A cysteine lies among glutamates and glutamines on a helical face of the target, a hemerythrin-like domain-containing protein from an unclassified Limnohabitans. The binder is a nanobody of 125 residues, modelled with all three CDR loops against this face. Structures and outcomes alike come from computation, and nothing has been measured in an assay.

Target sequence: MNTSTTSIHWSDDFLLGFGPMDETHQEFVSCIAAIQNAAPQDCLVLMDQLLEHATAHFQQEDDWMMATEFPPRTCHMDEHAAVLASITGVRELAIQGAPEKCLPLANELARWFPSHADHLDSALSHWMCKIKYDAKPLVFKRSVAHVTS

Starting nanobody: QVQLQESGGGLVQAGGSLRLSCAASGRTPIIFAMGWFRQAPGKEREFVATIRKVTGRTYYTDSVKGRFTISRDNAKNTVYLQMNSLKPDDTAVYYCAASLSSRGGYMLRDGYIYWGQGTQVTVSS

Folding the sequences together gives this model.
Amino acid sequence: MNTSTTSIHWSDDFLLGFGPMDETHQEFVSCIAAIQNAAPQDCLVLMDQLLEHATAHFQQEDDWMMATEFPPRTCHMDEHAAVLASITGVRELAIQGAPEKCLPLANELARWFPSHADHLDSALSHWMCKIKYDAKPLVFKRSVAHVTS
Amino acid sequence: QVQLQESGGGLVQAGGSLRLSCAASGRTPIIFAMGWFRQAPGKEREFVATIRKVTGRTYYTDSVKGRFTISRDNAKNTVYLQMNSLKPDDTAVYYCAASLSSRGGYMLRDGYIYWGQGTQVTVSS
């Protein structure tokens, strides 16, 4: 329920019912809100934290989608990649001396995330709960075993 | 930069209670977790308890479960460790730690980048 003029804040309306996702989402909202409420000189450190969180956050969801062969995974993962590219790009602008670009990005994320969660993550959350996936990565040891033969 | 100030250590009889406090200053970066570690003479610094700042989820080492409670006061940017039923084995320097990383590892020493100076807790038999 956030508008372009207000900071995003966490509420129970964000809960989707898959615990690992819900905890990650609460922290992600905190990252966005921190940038929305920061002075420009504080934004670079907050952008670093946002990028770290979003990278791990989207990778975790992408891993769940790939491991369970979630049918709409391609579209969902493409949206994650586009958002990461935007975060990375704005972080680079802040490094180059334009930290004022961070606030418009945070405002865009605040508008984007509720819709993304309600539509794309809600479907993934339902899918994961239905499969009763325990959120343990199943495939990463296989890659290491191939390297070691 | 984050600075951590511990307080509340001291001498207490076995079976007694003590409450440690750790105030964090420098609120610009997000603190994802704050926790307590302890170090007895001749031993490695070991995990005691941690709390995730955003969600409030807590973790404890097995030897303190049911006796120690970690909590926080968001308005004061402070965490507390309530230590009940203290034993001589709890004698140590207790260190407050803060993590700026969202990647977890909050039960591990390497998950924390900022450390307090430590406060001595001595439990007499």

Numbering runs sequentially along each chain, without an antibody scheme. Substituted residues are always the binder's, and each mutant is built on the best design so far and compared with it, beginning with the starting nanobody.

The first mutant changes Phe32 to Tyr in CDR1 and Arg103 to Asp in CDR3. Phe32 lies against the target's Glu27, Cys31 and Gln49, and Arg103 against its Glu52. Predicted binding is sharply reduced. No reliable pose emerges, but a hydroxyl may crowd the ring's site, and an aspartate may be repelled by Glu52.

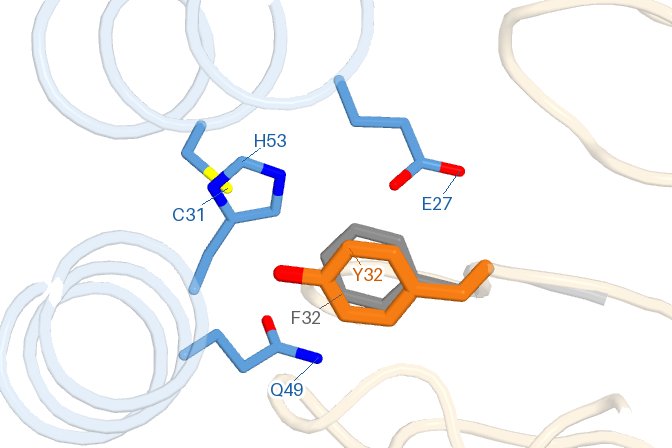
Phe32 to Tyr, overlaid on the earlier pose near the target's Glu27, Cys31, Gln49 and His53, with the old side chain gray, the new one orange and target residues blue. Only one of the repeated predictions is pictured each time, with dashes for its possible hydrogen bonds; the discussion ignores those that don't recur across predictions.

Thr28 to Ser alters a CDR1 residue touching the target's Asp42, while Leu100 to Val alters a CDR3 residue whose backbone hydrogen-bonds to its Gln49. The prediction puts this mutant on par with the starting design, which is retained. Ser28 adds a hydrogen bond to Asp42, and Val100 keeps the backbone bond, which presumably asks little of the side chain.

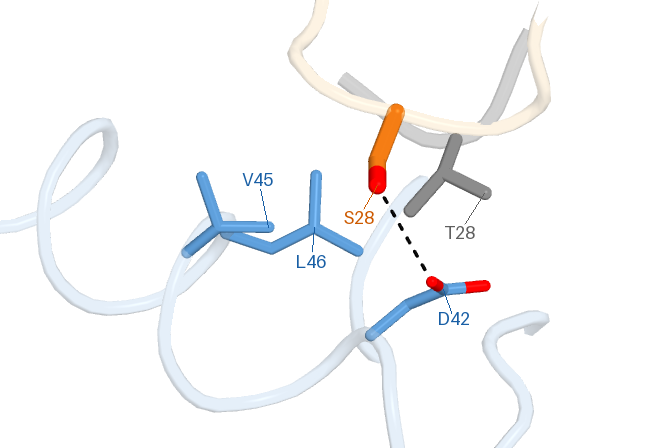
Thr28 to Ser beside the target's Asp42, Val45 and Leu46.

In CDR2, Arg52 to His replaces a salt-bridge partner of the target's Glu23 and Glu27. Val54 to His replaces a residue that meets its Gln26, Glu27 and Ser30, with a backbone bond to Gln26. The pair is predicted to be strongly affinity-reducing. The model cannot place the binder with confidence; histidine, shorter than arginine and mostly neutral, is probably a poor partner for the glutamates.

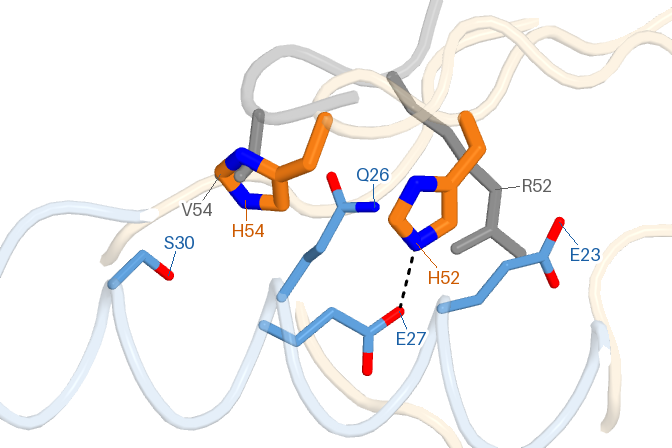
Arg52 to His and Val54 to His near the target's Glu23, Gln26, Glu27 and Ser30.

Gly111 to Ser and Tyr112 to Lys change CDR3 residues with no lasting hold on the target. Predicted binding improves, and this becomes the best design so far. Neither new residue makes steady contact, while Phe32 loses the target's Glu27 and Val54 its Ser30. The contacts do not explain the gain, though added positive charge might suit an acidic site.

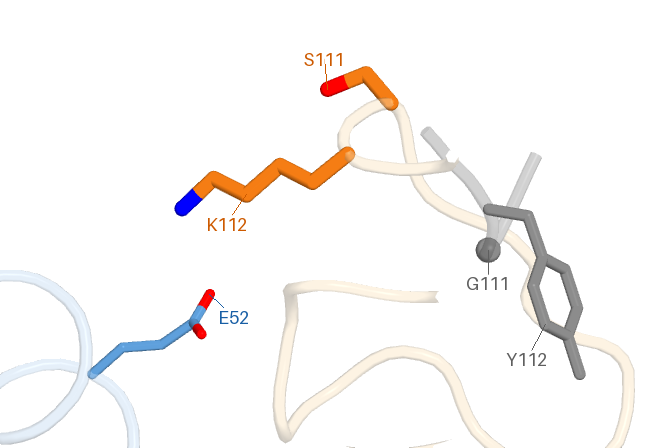
Gly111 to Ser and Tyr112 to Lys, with the old binder overlaid on the new pose and the target's Glu52 drawn.

Val54, still against the target's Gln26 and Glu27, next goes to Leu, and Ser102 in CDR3 goes to His. The serine touches the target's His53 and bonds to its Glu52 through both backbone and hydroxyl. In the model, this is likely a poorer binder than the best design so far. Leu54 keeps its neighbours, but His102 trades Glu52 for a bond to the target's Glu27, and Phe32 loses Gln49. Giving up Glu52 is a plausible cause.

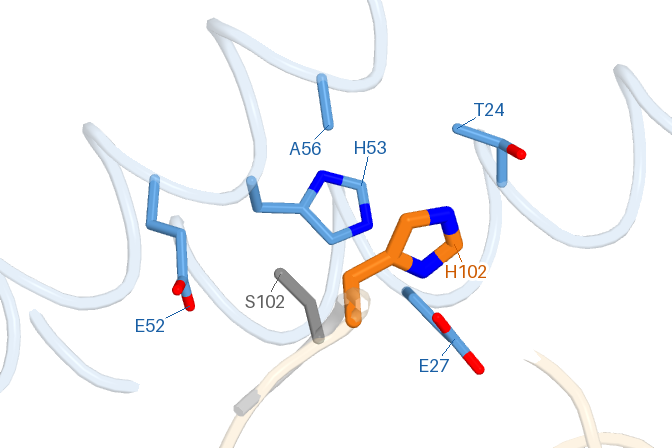
Ser102 to His among the target's Glu27, Glu52, His53 and Ala56.

Pro29 to Gln and Phe32 to Val both fall in CDR1, where the proline grazes the target's Val45 and Gln49 and the phenylalanine covers its Cys31 and Gln49. The mutant is computed to be strongly affinity-reducing. The binder shifts, Gln29 bonds to the target's Asp42, and both Val32 and Ile30 lose Cys31. Valine seems too small to fill the space the ring leaves.

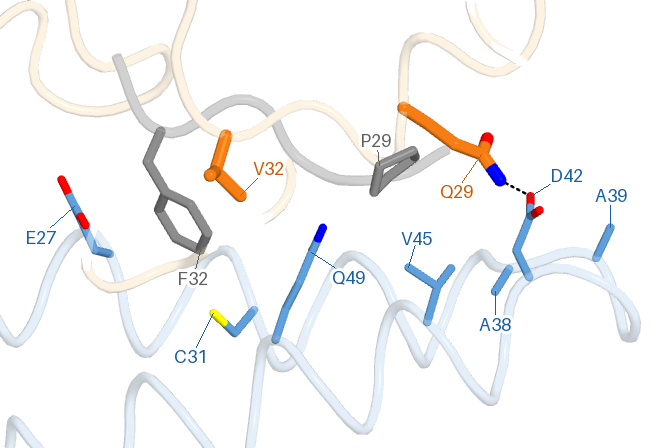
Pro29 to Gln and Phe32 to Val near the target's Cys31, Asp42, Val45 and Gln49.

Pro29 to Val changes the same lightly engaged proline, and Lys112 to Tyr restores the original residue at a position without steady contact. Predicted binding is about unchanged, and neither substitution is kept. Val29 rests against the target's Val45, Arg52 forms a salt bridge with its Glu23, and Thr28 loses its Leu46. The substitutions may offset each other, or both may matter little.

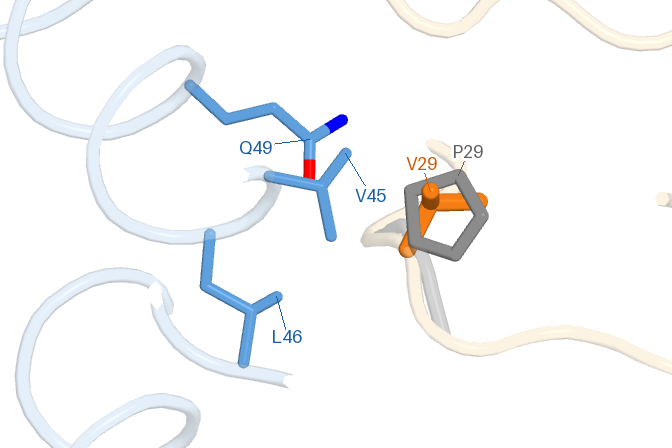
Pro29 to Val beside the target's Val45, Leu46 and Gln49.

Phe32 to Thr removes the ring over the target's Cys31 and Gln49, and Ser102 to Thr adds a methyl to the residue bonded to its Glu52. The model rates this a far poorer binder than the best design so far. It finds no convincing pose. Threonine may leave a hollow at position 32, or its branch may crowd position 102.

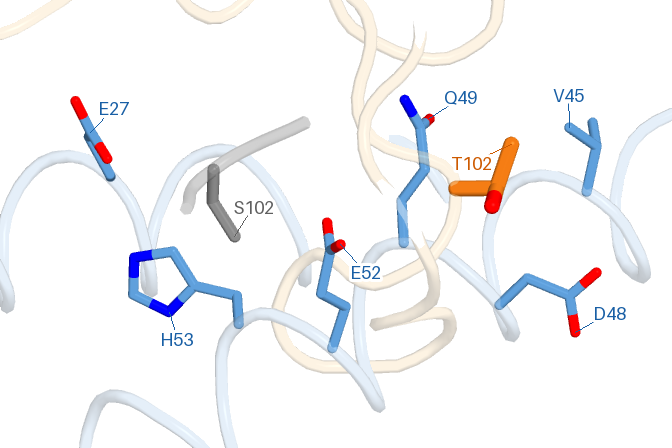
Ser102 to Thr, overlaid on the earlier pose near the target's Gln49, Glu52 and His53.

Ile30 to Tyr enlarges a CDR1 residue nestled among the target's Cys31, Ala34, Leu46 and Gln49, its backbone bonded to the glutamine. With it, Val54, against the target's Gln26 and Glu27, goes to Asn. The predicted effect is strongly affinity-reducing. The binder's placement becomes uncertain, perhaps because tyrosine is too long for this largely nonpolar patch.

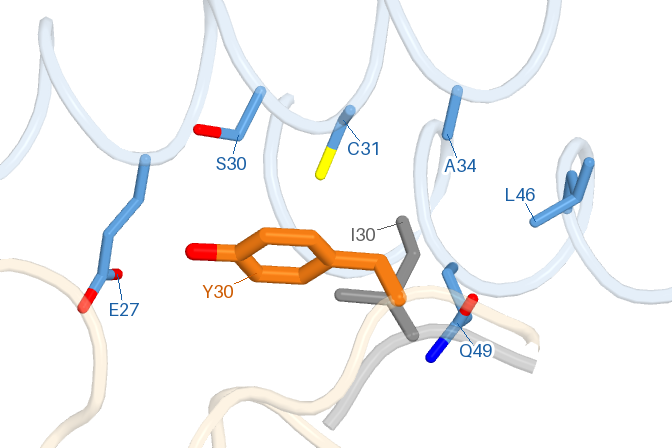
Ile30 to Tyr among the target's Cys31, Ala34, Leu46 and Gln49.

Pro29 to Leu lengthens the residue skimming the target's Val45 and Gln49, while Thr55 to Ser trims a CDR2 residue lying against its Glu23 and Gln26. Modelled binding falls steeply. Leu29 reaches Val45, but Ser55 keeps only Glu23. The pose also moves, parting Phe32 from the target's Gln49 and Arg103 from its Glu52. Either the added bulk or the missing methyl could be responsible.

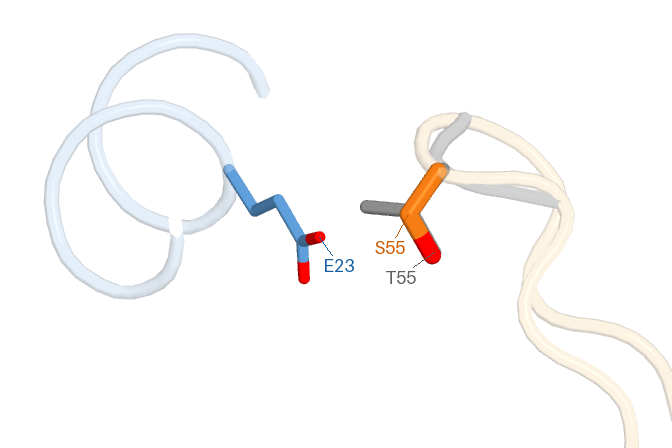
Thr55 to Ser beside the target's Glu23, with the old binder overlaid on the new pose.

Val54 to Ile adds a carbon beside the target's Gln26 and Glu27, and Asp110 to Gly removes a CDR3 charge that has no steady partner on the target. This mutant is predicted to bind better than the best design so far and takes its place. Ile54 bonds to Gln26 through its backbone and extends to the target's Ser30, while Pro29 settles against its Val45. Fuller packing and less negative charge could each contribute.

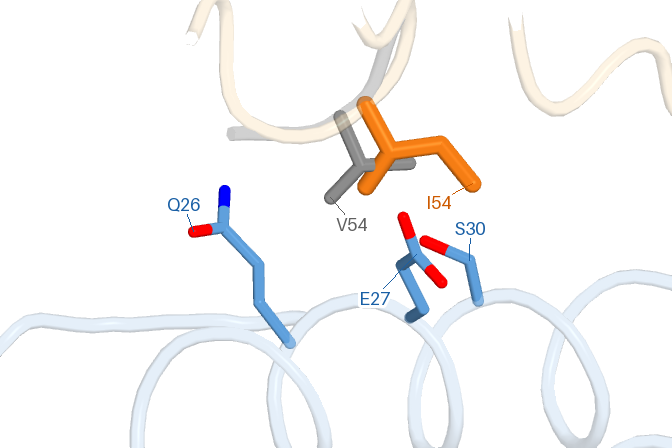
Val54 to Ile against the target's Gln26, Glu27 and Ser30.

Tyr59 to Phe and Ser102 to Ala each delete a hydroxyl. Tyr59, in CDR2, has no regular target contact, whereas the serine's hydroxyl bonds to the target's Glu52. The mutant is computed to be affinity-reducing. Ala102 preserves the backbone bond and the contact with the target's His53, so the missing side-chain bond is the likeliest cause.

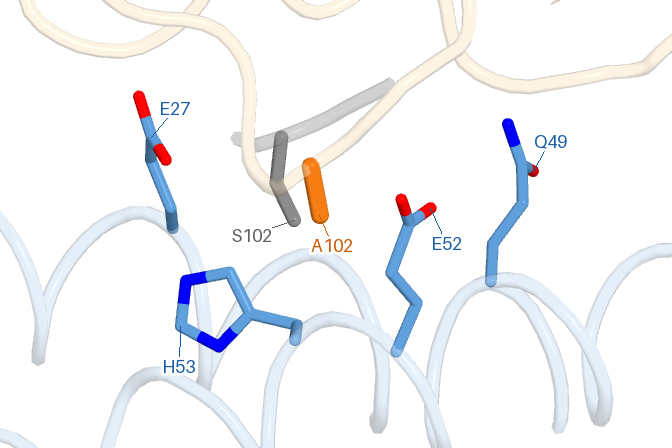
Ser102 to Ala beside the target's Glu52 and His53.

Arg57 to His replaces a CDR2 residue salt-bridged to the target's Glu23, and Ser102 to Asn again alters the partner of its Glu52. Predicted binding is much reduced. His57 offers Glu23 only a hydrogen bond, and Asn102 touches the target's His53 but lets go of Glu52. The grip probably loosens at both glutamates.

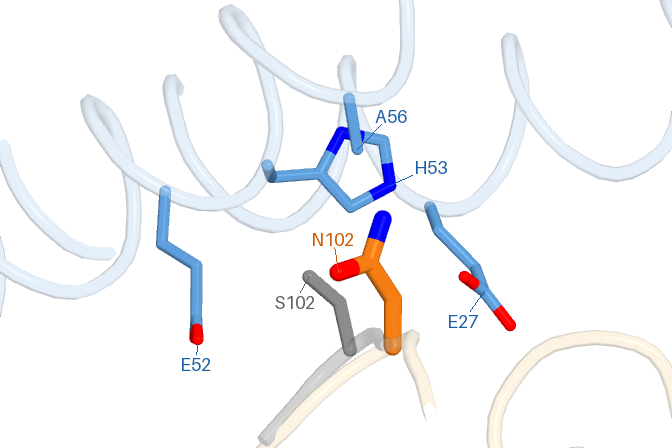
Ser102 to Asn among the target's Glu27, Glu52, His53 and Ala56.

Pro29, now against the target's Val45, goes to Asn, and Ser101, a CDR3 residue hydrogen-bonded to its Glu52, goes to Leu. The result is expected to bind far less well than the best design so far. No dependable pose is found. Each substitution seems mismatched, putting an amide beside a nonpolar residue and a hydrocarbon beside a carboxylate.

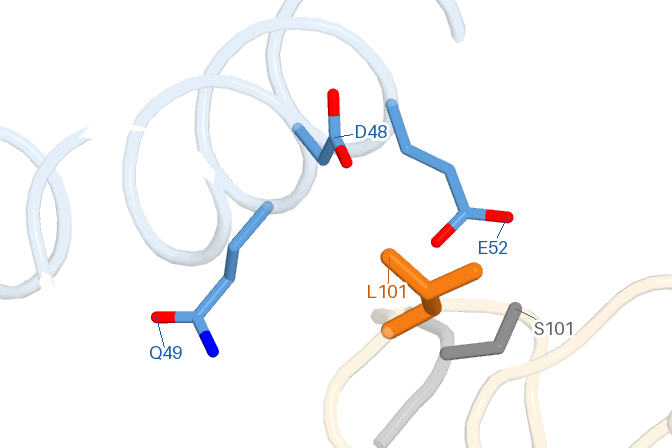
Ser101 to Leu near the target's Asp48, Gln49 and Glu52.

Ile54 to Pro shortens the residue spanning the target's Gln26, Glu27 and Ser30, and Ser101 to Glu replaces a hydrogen-bond partner of its Glu52. The prediction classes this as strongly affinity-reducing. Pro54 keeps the backbone bond to Gln26 but packs only against Glu27. Glu101 brings like charge close to Glu52, and Ser102 loses its backbone bond there, suggesting that repulsion displaces the loop.

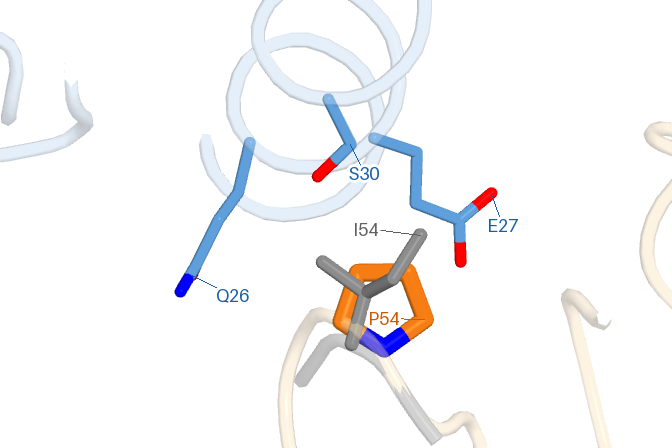
Ile54 to Pro beside the target's Gln26, Glu27 and Ser30.

Ile30 to Tyr returns at the patch around the target's Cys31, Ala34 and Leu46, this time with Ser102 to Lys at the contact with its Glu52 and His53. Computed binding drops sharply. The model settles on no trustworthy pose. Both side chains may be too large, and lysine's complementary charge does not rescue the pair.

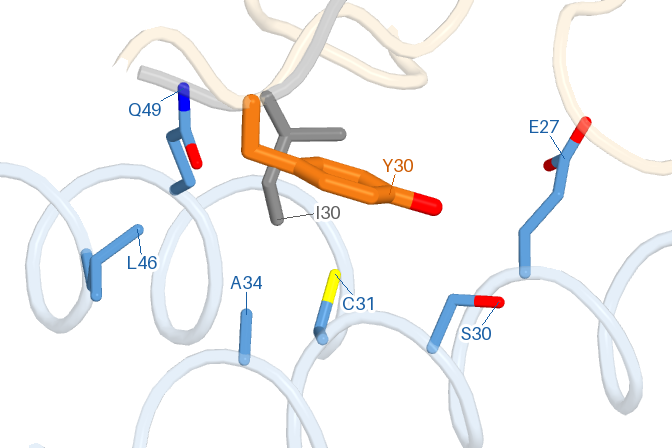
Ile30 to Tyr near the target's Ser30, Cys31, Ala34 and Leu46.

Pro29 to Val, at the contact with the target's Val45, is now paired with Lys53 to Pro, at a CDR2 position without steady contact. The mutant is predicted to bind better than the best design so far, and both substitutions are kept. Val29 maintains the Val45 contact, and Phe32 gains the target's His53. Pro53 has no steady partner but may stiffen CDR2; the contacts cannot apportion the credit.

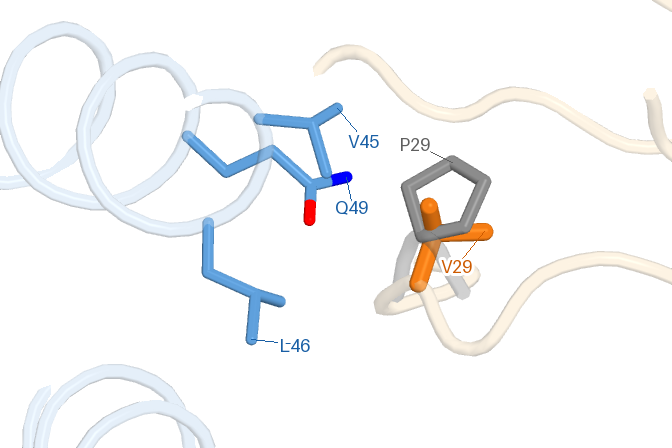
Pro29 to Val near the target's Val45, Leu46 and Gln49.

This last mutant is the best overall, with a confidently modelled interface and predicted binding far better than the start. It carries Val29, Pro53, Ile54, Gly110, Ser111 and Lys112.

Final nanobody: QVQLQESGGGLVQAGGSLRLSCAASGRTVIIFAMGWFRQAPGKEREFVATIRPITGRTYYTDSVKGRFTISRDNAKNTVYLQMNSLKPDDTAVYYCAASLSSRGGYMLRGSKIYWGQGTQVTVSS

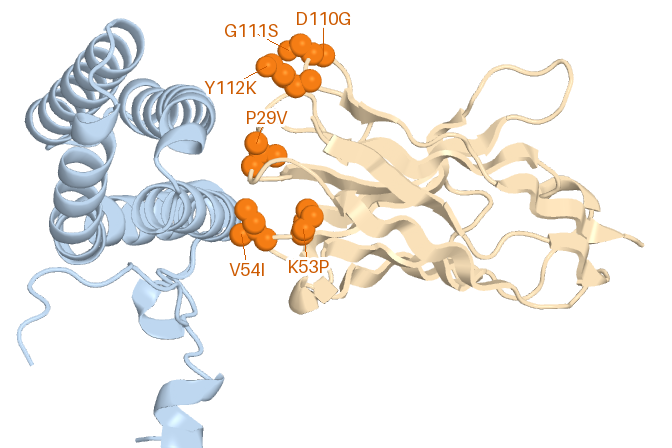
The final complex, with the target pale blue, the binder pale orange and side chains that differ from the start as orange spheres.

Because every substitution came with a partner, individual preferences remain inferences. The predictions favor nonpolar CDR1 side chains of the right size: Ile30 against the target's Cys31, Ala34 and Leu46, Phe32 across its Cys31 and Gln49, and valine or proline at position 29 beside its Val45. In CDR2 they favor Ile54 along the target's Gln26, Glu27 and Ser30, Thr55 beside it, and Arg52 and Arg57 paired with the target's Glu27 and Glu23. In CDR3 they favor the small hydroxyls of Ser101 and Ser102 at the target's Glu52, with Arg103 alongside, while position 100 works through its backbone and accepts leucine or valine.

The predictions disfavor tyrosine at position 30, any tested replacement of Phe32 or the two serines, histidine in place of the CDR2 arginines, and acidic side chains near the target's Glu52. They leave the most room for change at the rim, in positions 53 and 110 to 112, which make no steady contact with the target.